Scientist: The surface this nanobody covers is mostly helical, a patch of leucines mixed with charged and polar side chains, on a bacterial target known simply as cytoplasmic protein.

The target sequence is MENNQQHLLEKLANTKMPYGKYKGKYLIDLPEHYIVWYHNKGFPSGKFGEMLHLVYEIQLNGLEGLVRKLRE

The starting nanobody is QVQLQESGGGLVQPGGSLRLSCAASGFTSGIELMYWVRQAPGEGREWVSVILLGTGKPYYADSVKGRFTIARDNVKNTLYLLMDSLKSDDTAVYYCAALELLPDGLSLLVHWGQGTQVTVSS

Predicted complex (target, then binder):
């Protein structure tokens, strides 16, 4: 059986918000003001929180378009 | 420290081909991907192609898909962009870049080369 590996940024690009106002929206498409709010309040612990932190960094660097393409 | 140096740009006629090279040194284990970005006069930067270092998977912007090929030589630590069927719209400065996840696991740093000019003109 072939073992498929998924790169961290590929996983991020394909992850959707699991709850709240933006449930079902791709994390990379979340509004900047919402991500900044998380940054100021503190991101959740665990892998989900780490992904939100990376979204903040991607938005800060203007790399959203690149990450969206990893979605396929 | 991470250093990137592009070469291979120049003047080419429409329909022509060109190969860009990006020599890389000083990589850390935190480098997640490398990519090419271009910037035409008066426009913003546009990513062109990306390659993931862990898997070697390539991705292309719709505007270049089928015409450009990204490749990496792991031994020489050199990134290539093979450009075929060039059009006037491809005229731009092309930059090589590397995205590093810093050791804290939370911060990103983009390393840029100096750029190489590609001009497609009759």
């Amino acid at each position: 059986m072939e073992n498929n590996q998924q790169h961290l940024l590929e996983k991020l690009a394909n992850t959707k918000m699991p709850y709240g106002k933006y449930k079902g929206k791709y994390l990379i498409d979340l509004p900047e003001h919402y991500i900044v709010w998380y940054h100021n309040k503190g991101f959740p612990s665990g892998k989900f929180g780490e992904m939100l932190h990376l979204v903040y960094e991607i938005q800060l660097n203007g790399l959203e378009g690149l990450v969206r393409k990893l979605r396929e | 420290q991470v250093q990137l140096q592009e070469s291979g740009g120049g003047l080419v006629q429409p329909g022509g081909s060109l190969r860009l090279s990006c020599a890389a040194s000083g990589f850390t284990s935190g480098i997640e991907l490398m990519y090419w970005v271009r910037q035409a006069p008066g426009e913003g930067r546009e990513w062109v192609s990306v390659i993931l270092l862990g898997t070697g998977k390539p991705y292309y912007a719709d505007s270049v898909k089928g015409r450009f090929t990204i490749a990496r030589d792991n031994v020489k630590n050199t990134l290539y962009l093979l450009m075929d069927s060039l059009k006037s719209d491809d005229t731009a400065v092309y930059y090589c870049a590397a995205l590093e996840l810093l050791p804290d696991g939370l911060s990103l740093l983009v390393h840029w080369g100096q750029g190489t000019q590609v001009t497609v003109s009759s």

Numbering runs sequentially along each chain and follows no antibody scheme. How should I take your answers?

Colleague: As informed guesses: the structures and the effects on binding are all computed, and none is measured. Each design is compared with the incumbent, the best one so far.

Scientist: In the binder's CDR3, L106 rests against target H53. If the L106V variant were built, would it beat the start at binding?

Colleague: Most likely, yes, by prediction, so it becomes the incumbent. Valine keeps H53 and also meets target E50. The shorter, branched side chain may sit more snugly against that helix.

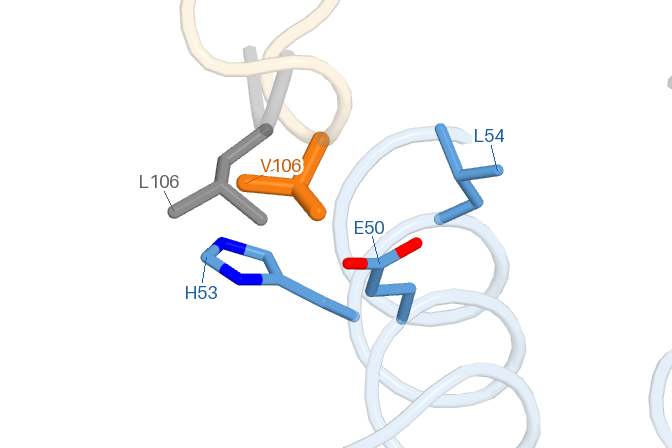
L106V beside target E50, H53 and L54, with the old side chain gray, the new one orange and target residues blue. Dashes in these pictures mark polar contacts in a single prediction; some don't hold up in repeat predictions, and the text doesn't count them.

Scientist: L52 in CDR2 lies against target H7, E10 and L70. What's the likely effect of L52R?

Colleague: A predicted loss in binding, so leucine stays. Arginine forms a salt bridge with E10 and keeps L70, but both it and binder E32 lose H7. The new charge pair apparently cannot repay that disruption.

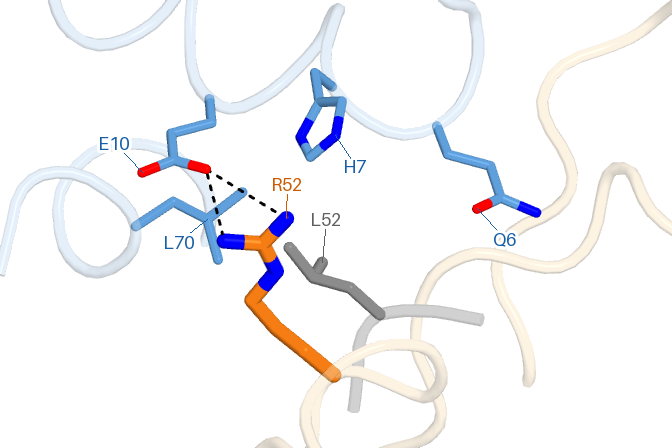
L52R with target Q6, H7, E10 and L70.

Scientist: L108 in CDR3 nestles among target L54, E57 and I58, with a backbone hydrogen bond to E57. How would you characterise the impact of L108Y on the bound state?

Colleague: It is predicted to be greatly destabilised, and the incumbent stands. The variant cannot be placed reliably, so its contacts are unknown. Tyrosine may simply be too large for the space.

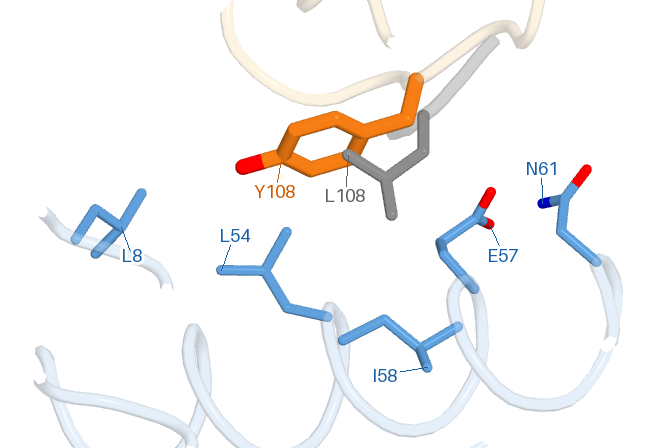
L108Y laid onto the earlier design's pose, with target L8, L54, E57, I58 and N61.

Scientist: L53 in CDR2 has no consistent contact with the target. Does L53I push affinity up or down?

Colleague: Up, in the prediction, and I53 is carried forward. It only grazes target H7, so the contacts hardly explain the gain. Branching nearer the backbone might steady the loop.

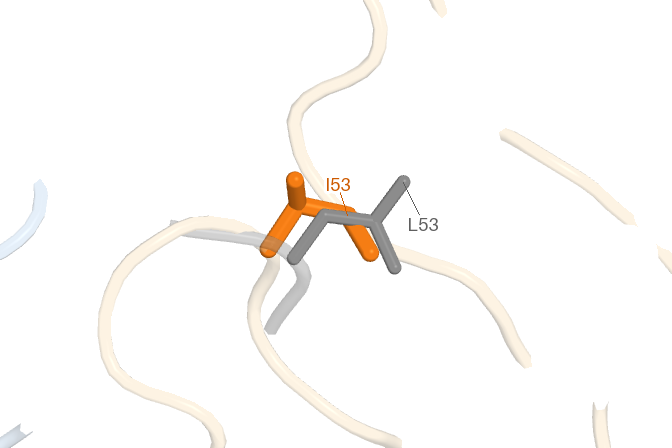
L53I, with no target residue close enough to be drawn.

Scientist: Also in CDR2, T55 brushes target N3 and Q5, while G56 has no lasting contact. Give me a call on T55I with G56S: keep, cut, or indifferent?

Colleague: Indifferent; predicted binding is about flat, and neither is adopted. I55 skims target H7 and E10, and S56 finds no regular partner, which may be why little changes.

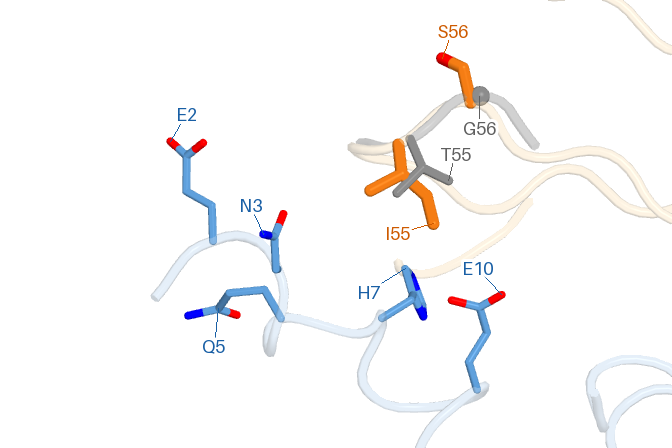
T55I and G56S near target N3, Q5, H7 and E10.

Scientist: E32 in CDR1 leans on target H7 and hydrogen-bonds to it through both backbone and side chain. Would an E32L variant outdo the incumbent?

Colleague: Most likely, yes; it is expected to bind better and takes over. Leucine gives up those bonds and settles against target Q5 and L9. Covering the nonpolar L9 is plausibly worth more than polar bonds that compete with water.

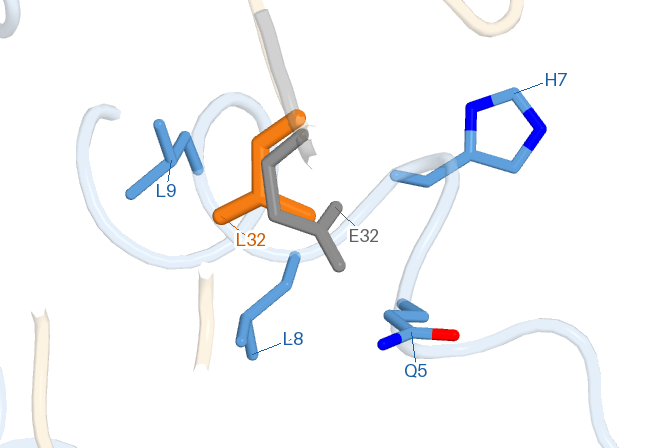
E32L with target Q5, H7, L8 and L9.

Scientist: Y35 in CDR1 sits on target L63 and L66, and Y59 in CDR2 on target K69 and L70. What should I expect from Y35L with Y59L?

Colleague: A loss in computed binding, so both tyrosines remain. L35 scarcely reaches its partners, and L59 keeps only L70. Binder L33 shifts from target L9 to L66, and binder L52 loses target E10. Leucine probably lacks the reach of the rings, though neither substitution can be blamed alone.

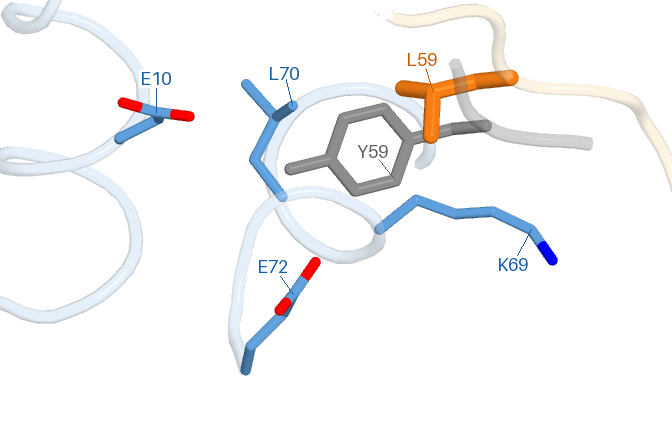
Y59L with target E10, K69, L70 and E72.

Scientist: L99 in CDR3 presses on target L63. What does L99I do to the bound state?

Colleague: The modelled complex is destabilised, so L99 stays. Isoleucine still meets L63, leaving the loss unexplained by contacts. Its different branching may fit less comfortably.

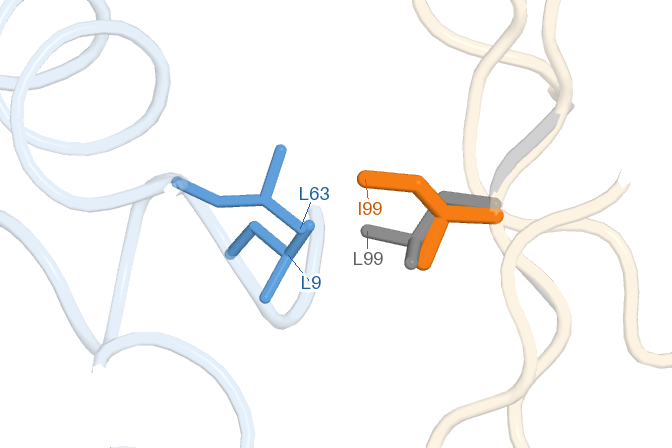
L99I with target L9 and L63.

Scientist: Binder L32 contacts target Q5 and L9, and G54 in CDR2 just reaches target Q6. I'd welcome your opinion on whether L32I with G54L moves affinity up or down.

Colleague: Far down, as predicted, and both are dropped. L54 lies against Q6 and makes a backbone hydrogen bond to it, but I32 keeps only L9. Binder L33 also loses target L9, and binder L52 loses target L70. Either replacing a flexible glycine or reshaping position 32 could displace those neighbours.

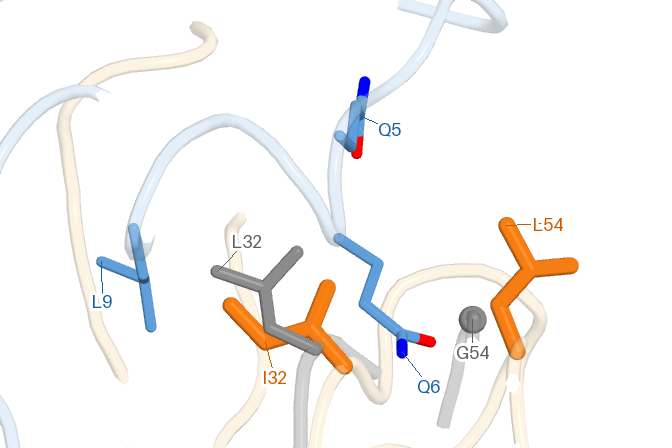
L32I and G54L with target Q5, Q6 and L9.

Scientist: Binder Y59 covers target K69 and L70, and V110 in CDR3 meets target N61. Y59M with V110L: keep, cut, or indifferent?

Colleague: Cut; predicted binding worsens. M59 holds both partners and adds target L66, while binder L32 and I53 pick up target H7, but L110 nearly loses N61. The contacts give no clear explanation; the missing ring or a poorer fit at 110 could be responsible.

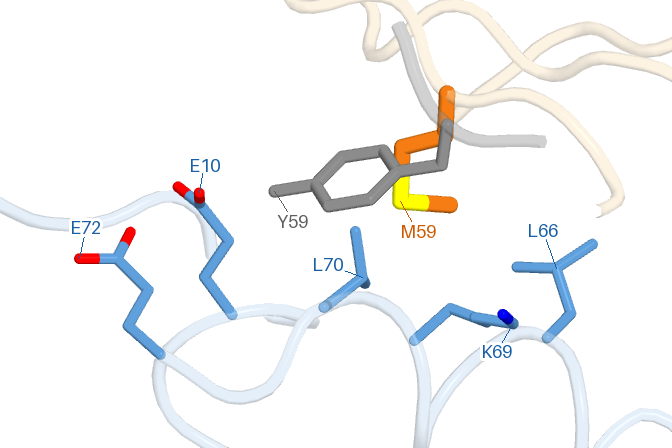
Y59M among target E10, L66, K69, L70 and E72.

Scientist: V50 in CDR2 abuts target L66. Assuming V50L were built, would it bind better than the incumbent?

Colleague: Probably not; it is predicted to fall far short, so valine stays. L50 meets target L70 instead, and binder L33, Y35 and W47 lose target L9, L63 and L66 respectively. The longer side chain seems to wedge apart a closely fitted area.

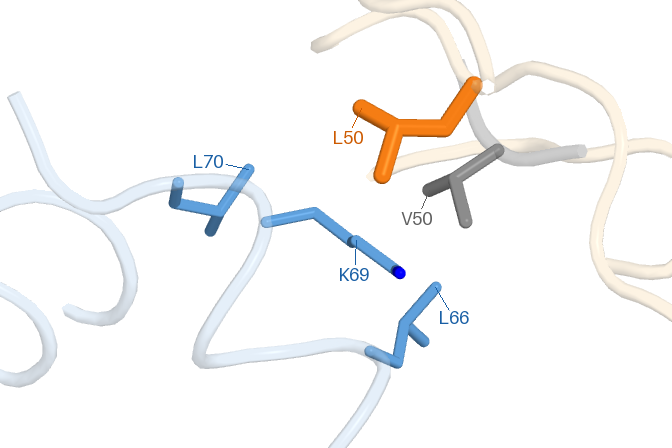
V50L with target L66, K69 and L70.

Scientist: Binder L52 now touches target E10 and L70, and G105 in CDR3 grazes target L54. What's the likely effect of L52F with G105R?

Colleague: A large predicted loss, and neither is kept. F52 retains L70 but trades E10 for target Q6, while R105 lands near target K47, another positive charge. Binder L33 loses target L9, and binder Y35 loses target L66. Ring bulk and charge repulsion could both contribute.

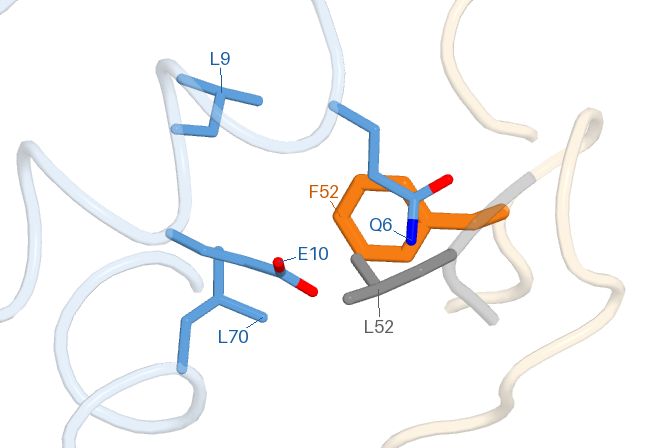
L52F with target Q6, L9, E10 and L70.

Scientist: Binder V106 rests on target E50 and H53. How would you describe the impact of V106T on the bound state?

Colleague: It is computed to be destabilised, so valine remains. Threonine has nearly the same shape and keeps both partners. That suggests the site prefers a methyl to a hydroxyl, which would shed water without gaining a hydrogen bond to the target.

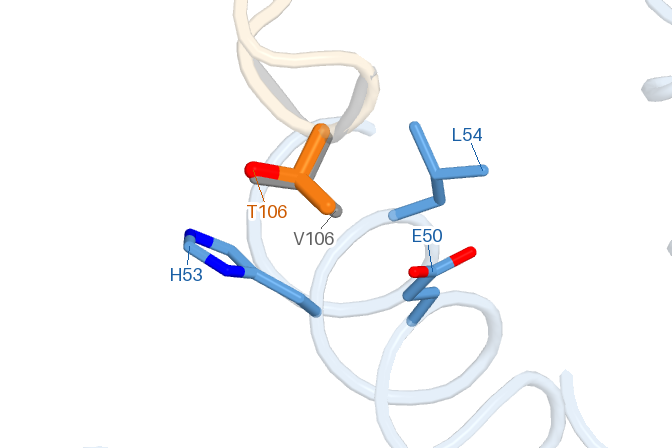
V106T with target E50, H53 and L54.

Scientist: Back to binder L99, against target L63. Which way does L99A push affinity?

Colleague: Steeply down, in the prediction, and the incumbent holds. Alanine has no stable contact with the target and presumably leaves a hydrophobic gap. Taken with L99I, this suggests that both size and shape matter here.

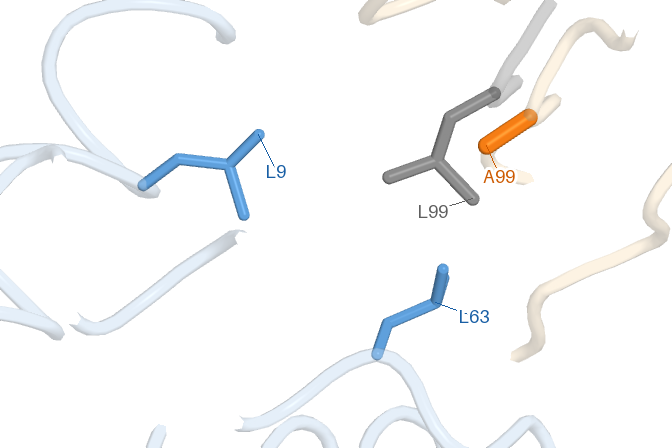
L99A with target L9 and L63.

Scientist: L33 in CDR1 lies on target L9, and binder T55 currently has no steady partner. What's your call on L33A with T55N?

Colleague: Keep; predicted binding improves, making this the incumbent. A33 only brushes L9, but binder L99 now reaches that leucine. N55 hydrogen-bonds to target E10, and binder I53 gains a backbone hydrogen bond to target H7. Alanine may make room while asparagine adds a polar anchor, but their shares cannot be separated.

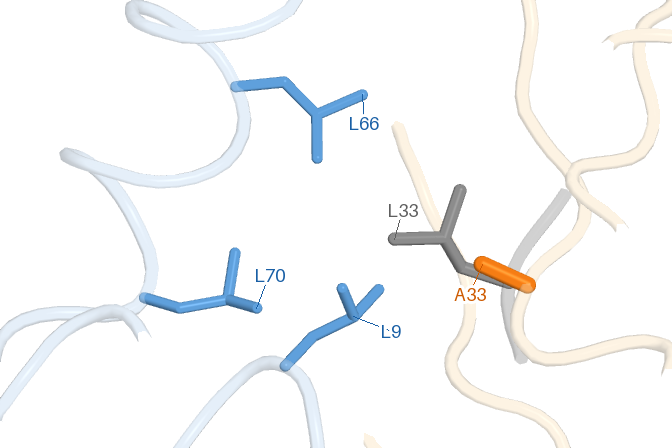
L33A with target L9, L66 and L70.

Scientist: Binder Y59 now hydrogen-bonds to target E10 besides covering K69 and L70, and binder V106 still meets target E50 and H53. Would a design with Y59V and V106I beat the incumbent?

Colleague: Probably not; its expected binding is far weaker, so it is set aside. Both positions keep their packing partners, but the bond to E10 disappears. Binder Y35 loses target L66, while binder K57 gains target L70. Losing tyrosine's ring and hydroxyl is a plausible cause, though added bulk at 106 may matter too.

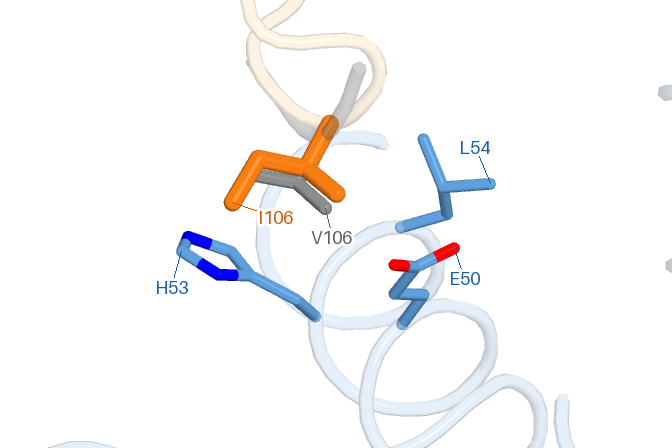
V106I with target E50, H53 and L54.

Scientist: Binder L108 still sits among target L54, E57 and I58, its backbone bonded to E57. What's the likely result of L108D?

Colleague: A heavy loss in modelled binding, so leucine stays. Aspartate keeps only a faint touch on E57. Binder L99 loses target L63 and binder V106 loses target E50, although binder L32 gains target L54. A negative charge is probably unwelcome among nonpolar residues and beside a glutamate.

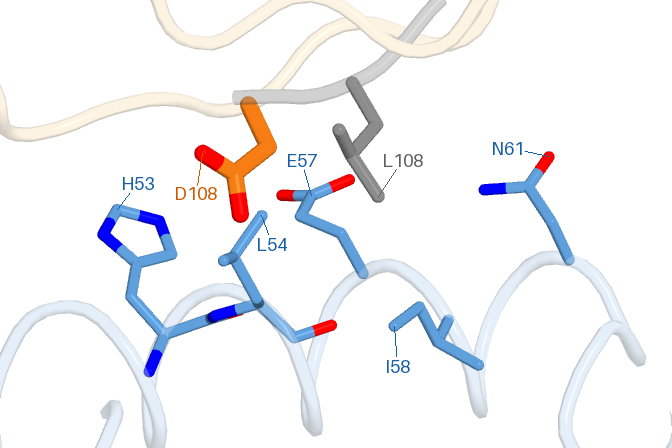
L108D with target H53, L54, E57, I58 and N61.

Scientist: With binder V50 on target L66, and binder V106 on target E50 and H53, how do V50I and V106G together affect the bound state?

Colleague: It is predicted to be strongly destabilised, and neither is adopted. I50 keeps L66, but G106 only skims target H53 and E57. Binder G105 gains a backbone hydrogen bond to H53, and binder W47 loses target G65. Glycine probably sacrifices packing and loosens the loop, while isoleucine may crowd its site.

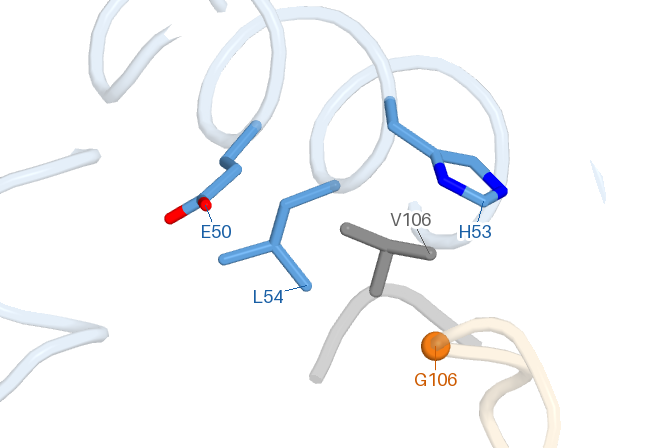
V106G with target E50, H53 and L54.

Scientist: Which design comes out best overall?

Colleague: The one carrying E32L, L33A, L53I, T55N and L106V. It is predicted to bind far better than the start, with a confidently modelled interface.

Its sequence is QVQLQESGGGLVQPGGSLRLSCAASGFTSGILAMYWVRQAPGEGREWVSVILIGNGKPYYADSVKGRFTIARDNVKNTLYLLMDSLKSDDTAVYYCAALELLPDGVSLLVHWGQGTQVTVSS

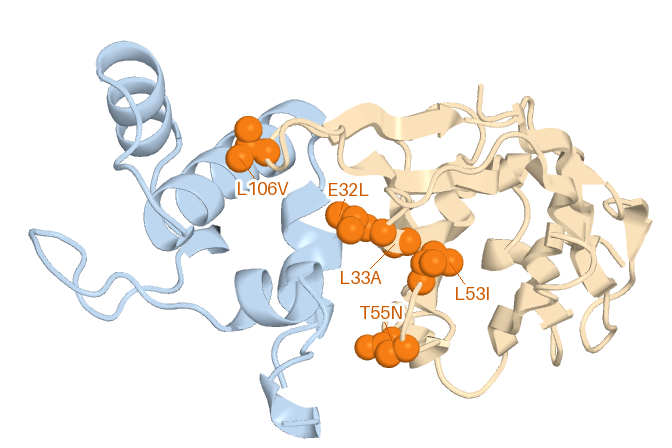
The whole final complex, target pale blue and binder pale orange, with side chains that differ from the start as orange spheres.

Scientist: So what does this target want from a binder?

Colleague: The predictions favor nonpolar side chains closely matched in size to their sites. In CDR3, that means leucine at 108 against target L54, E57 and I58, leucine at 99 against target L9 and L63, and valine at 106 against target E50 and H53. Binder L32 covers target H7 to L9, binder Y35, W47 and V50 gather around target L66, and binder L52 and Y59 share target L70.

Polar contacts complete the favored interface. Binder N55 and Y59 hydrogen-bond to target E10, binder K57 forms a salt bridge with it, and binder D62 pairs with target K69. Isoleucine is preferred at 53, and alanine at 33 is favored together with N55.

The predictions argue against an aromatic ring or a negative charge at 108, leucine at 50, arginine at 52, a hydroxyl at 106, and a smaller or differently branched residue at 99. Every design replacing Y59 also fares worse, though always alongside another substitution, so keeping that tyrosine is the safer choice.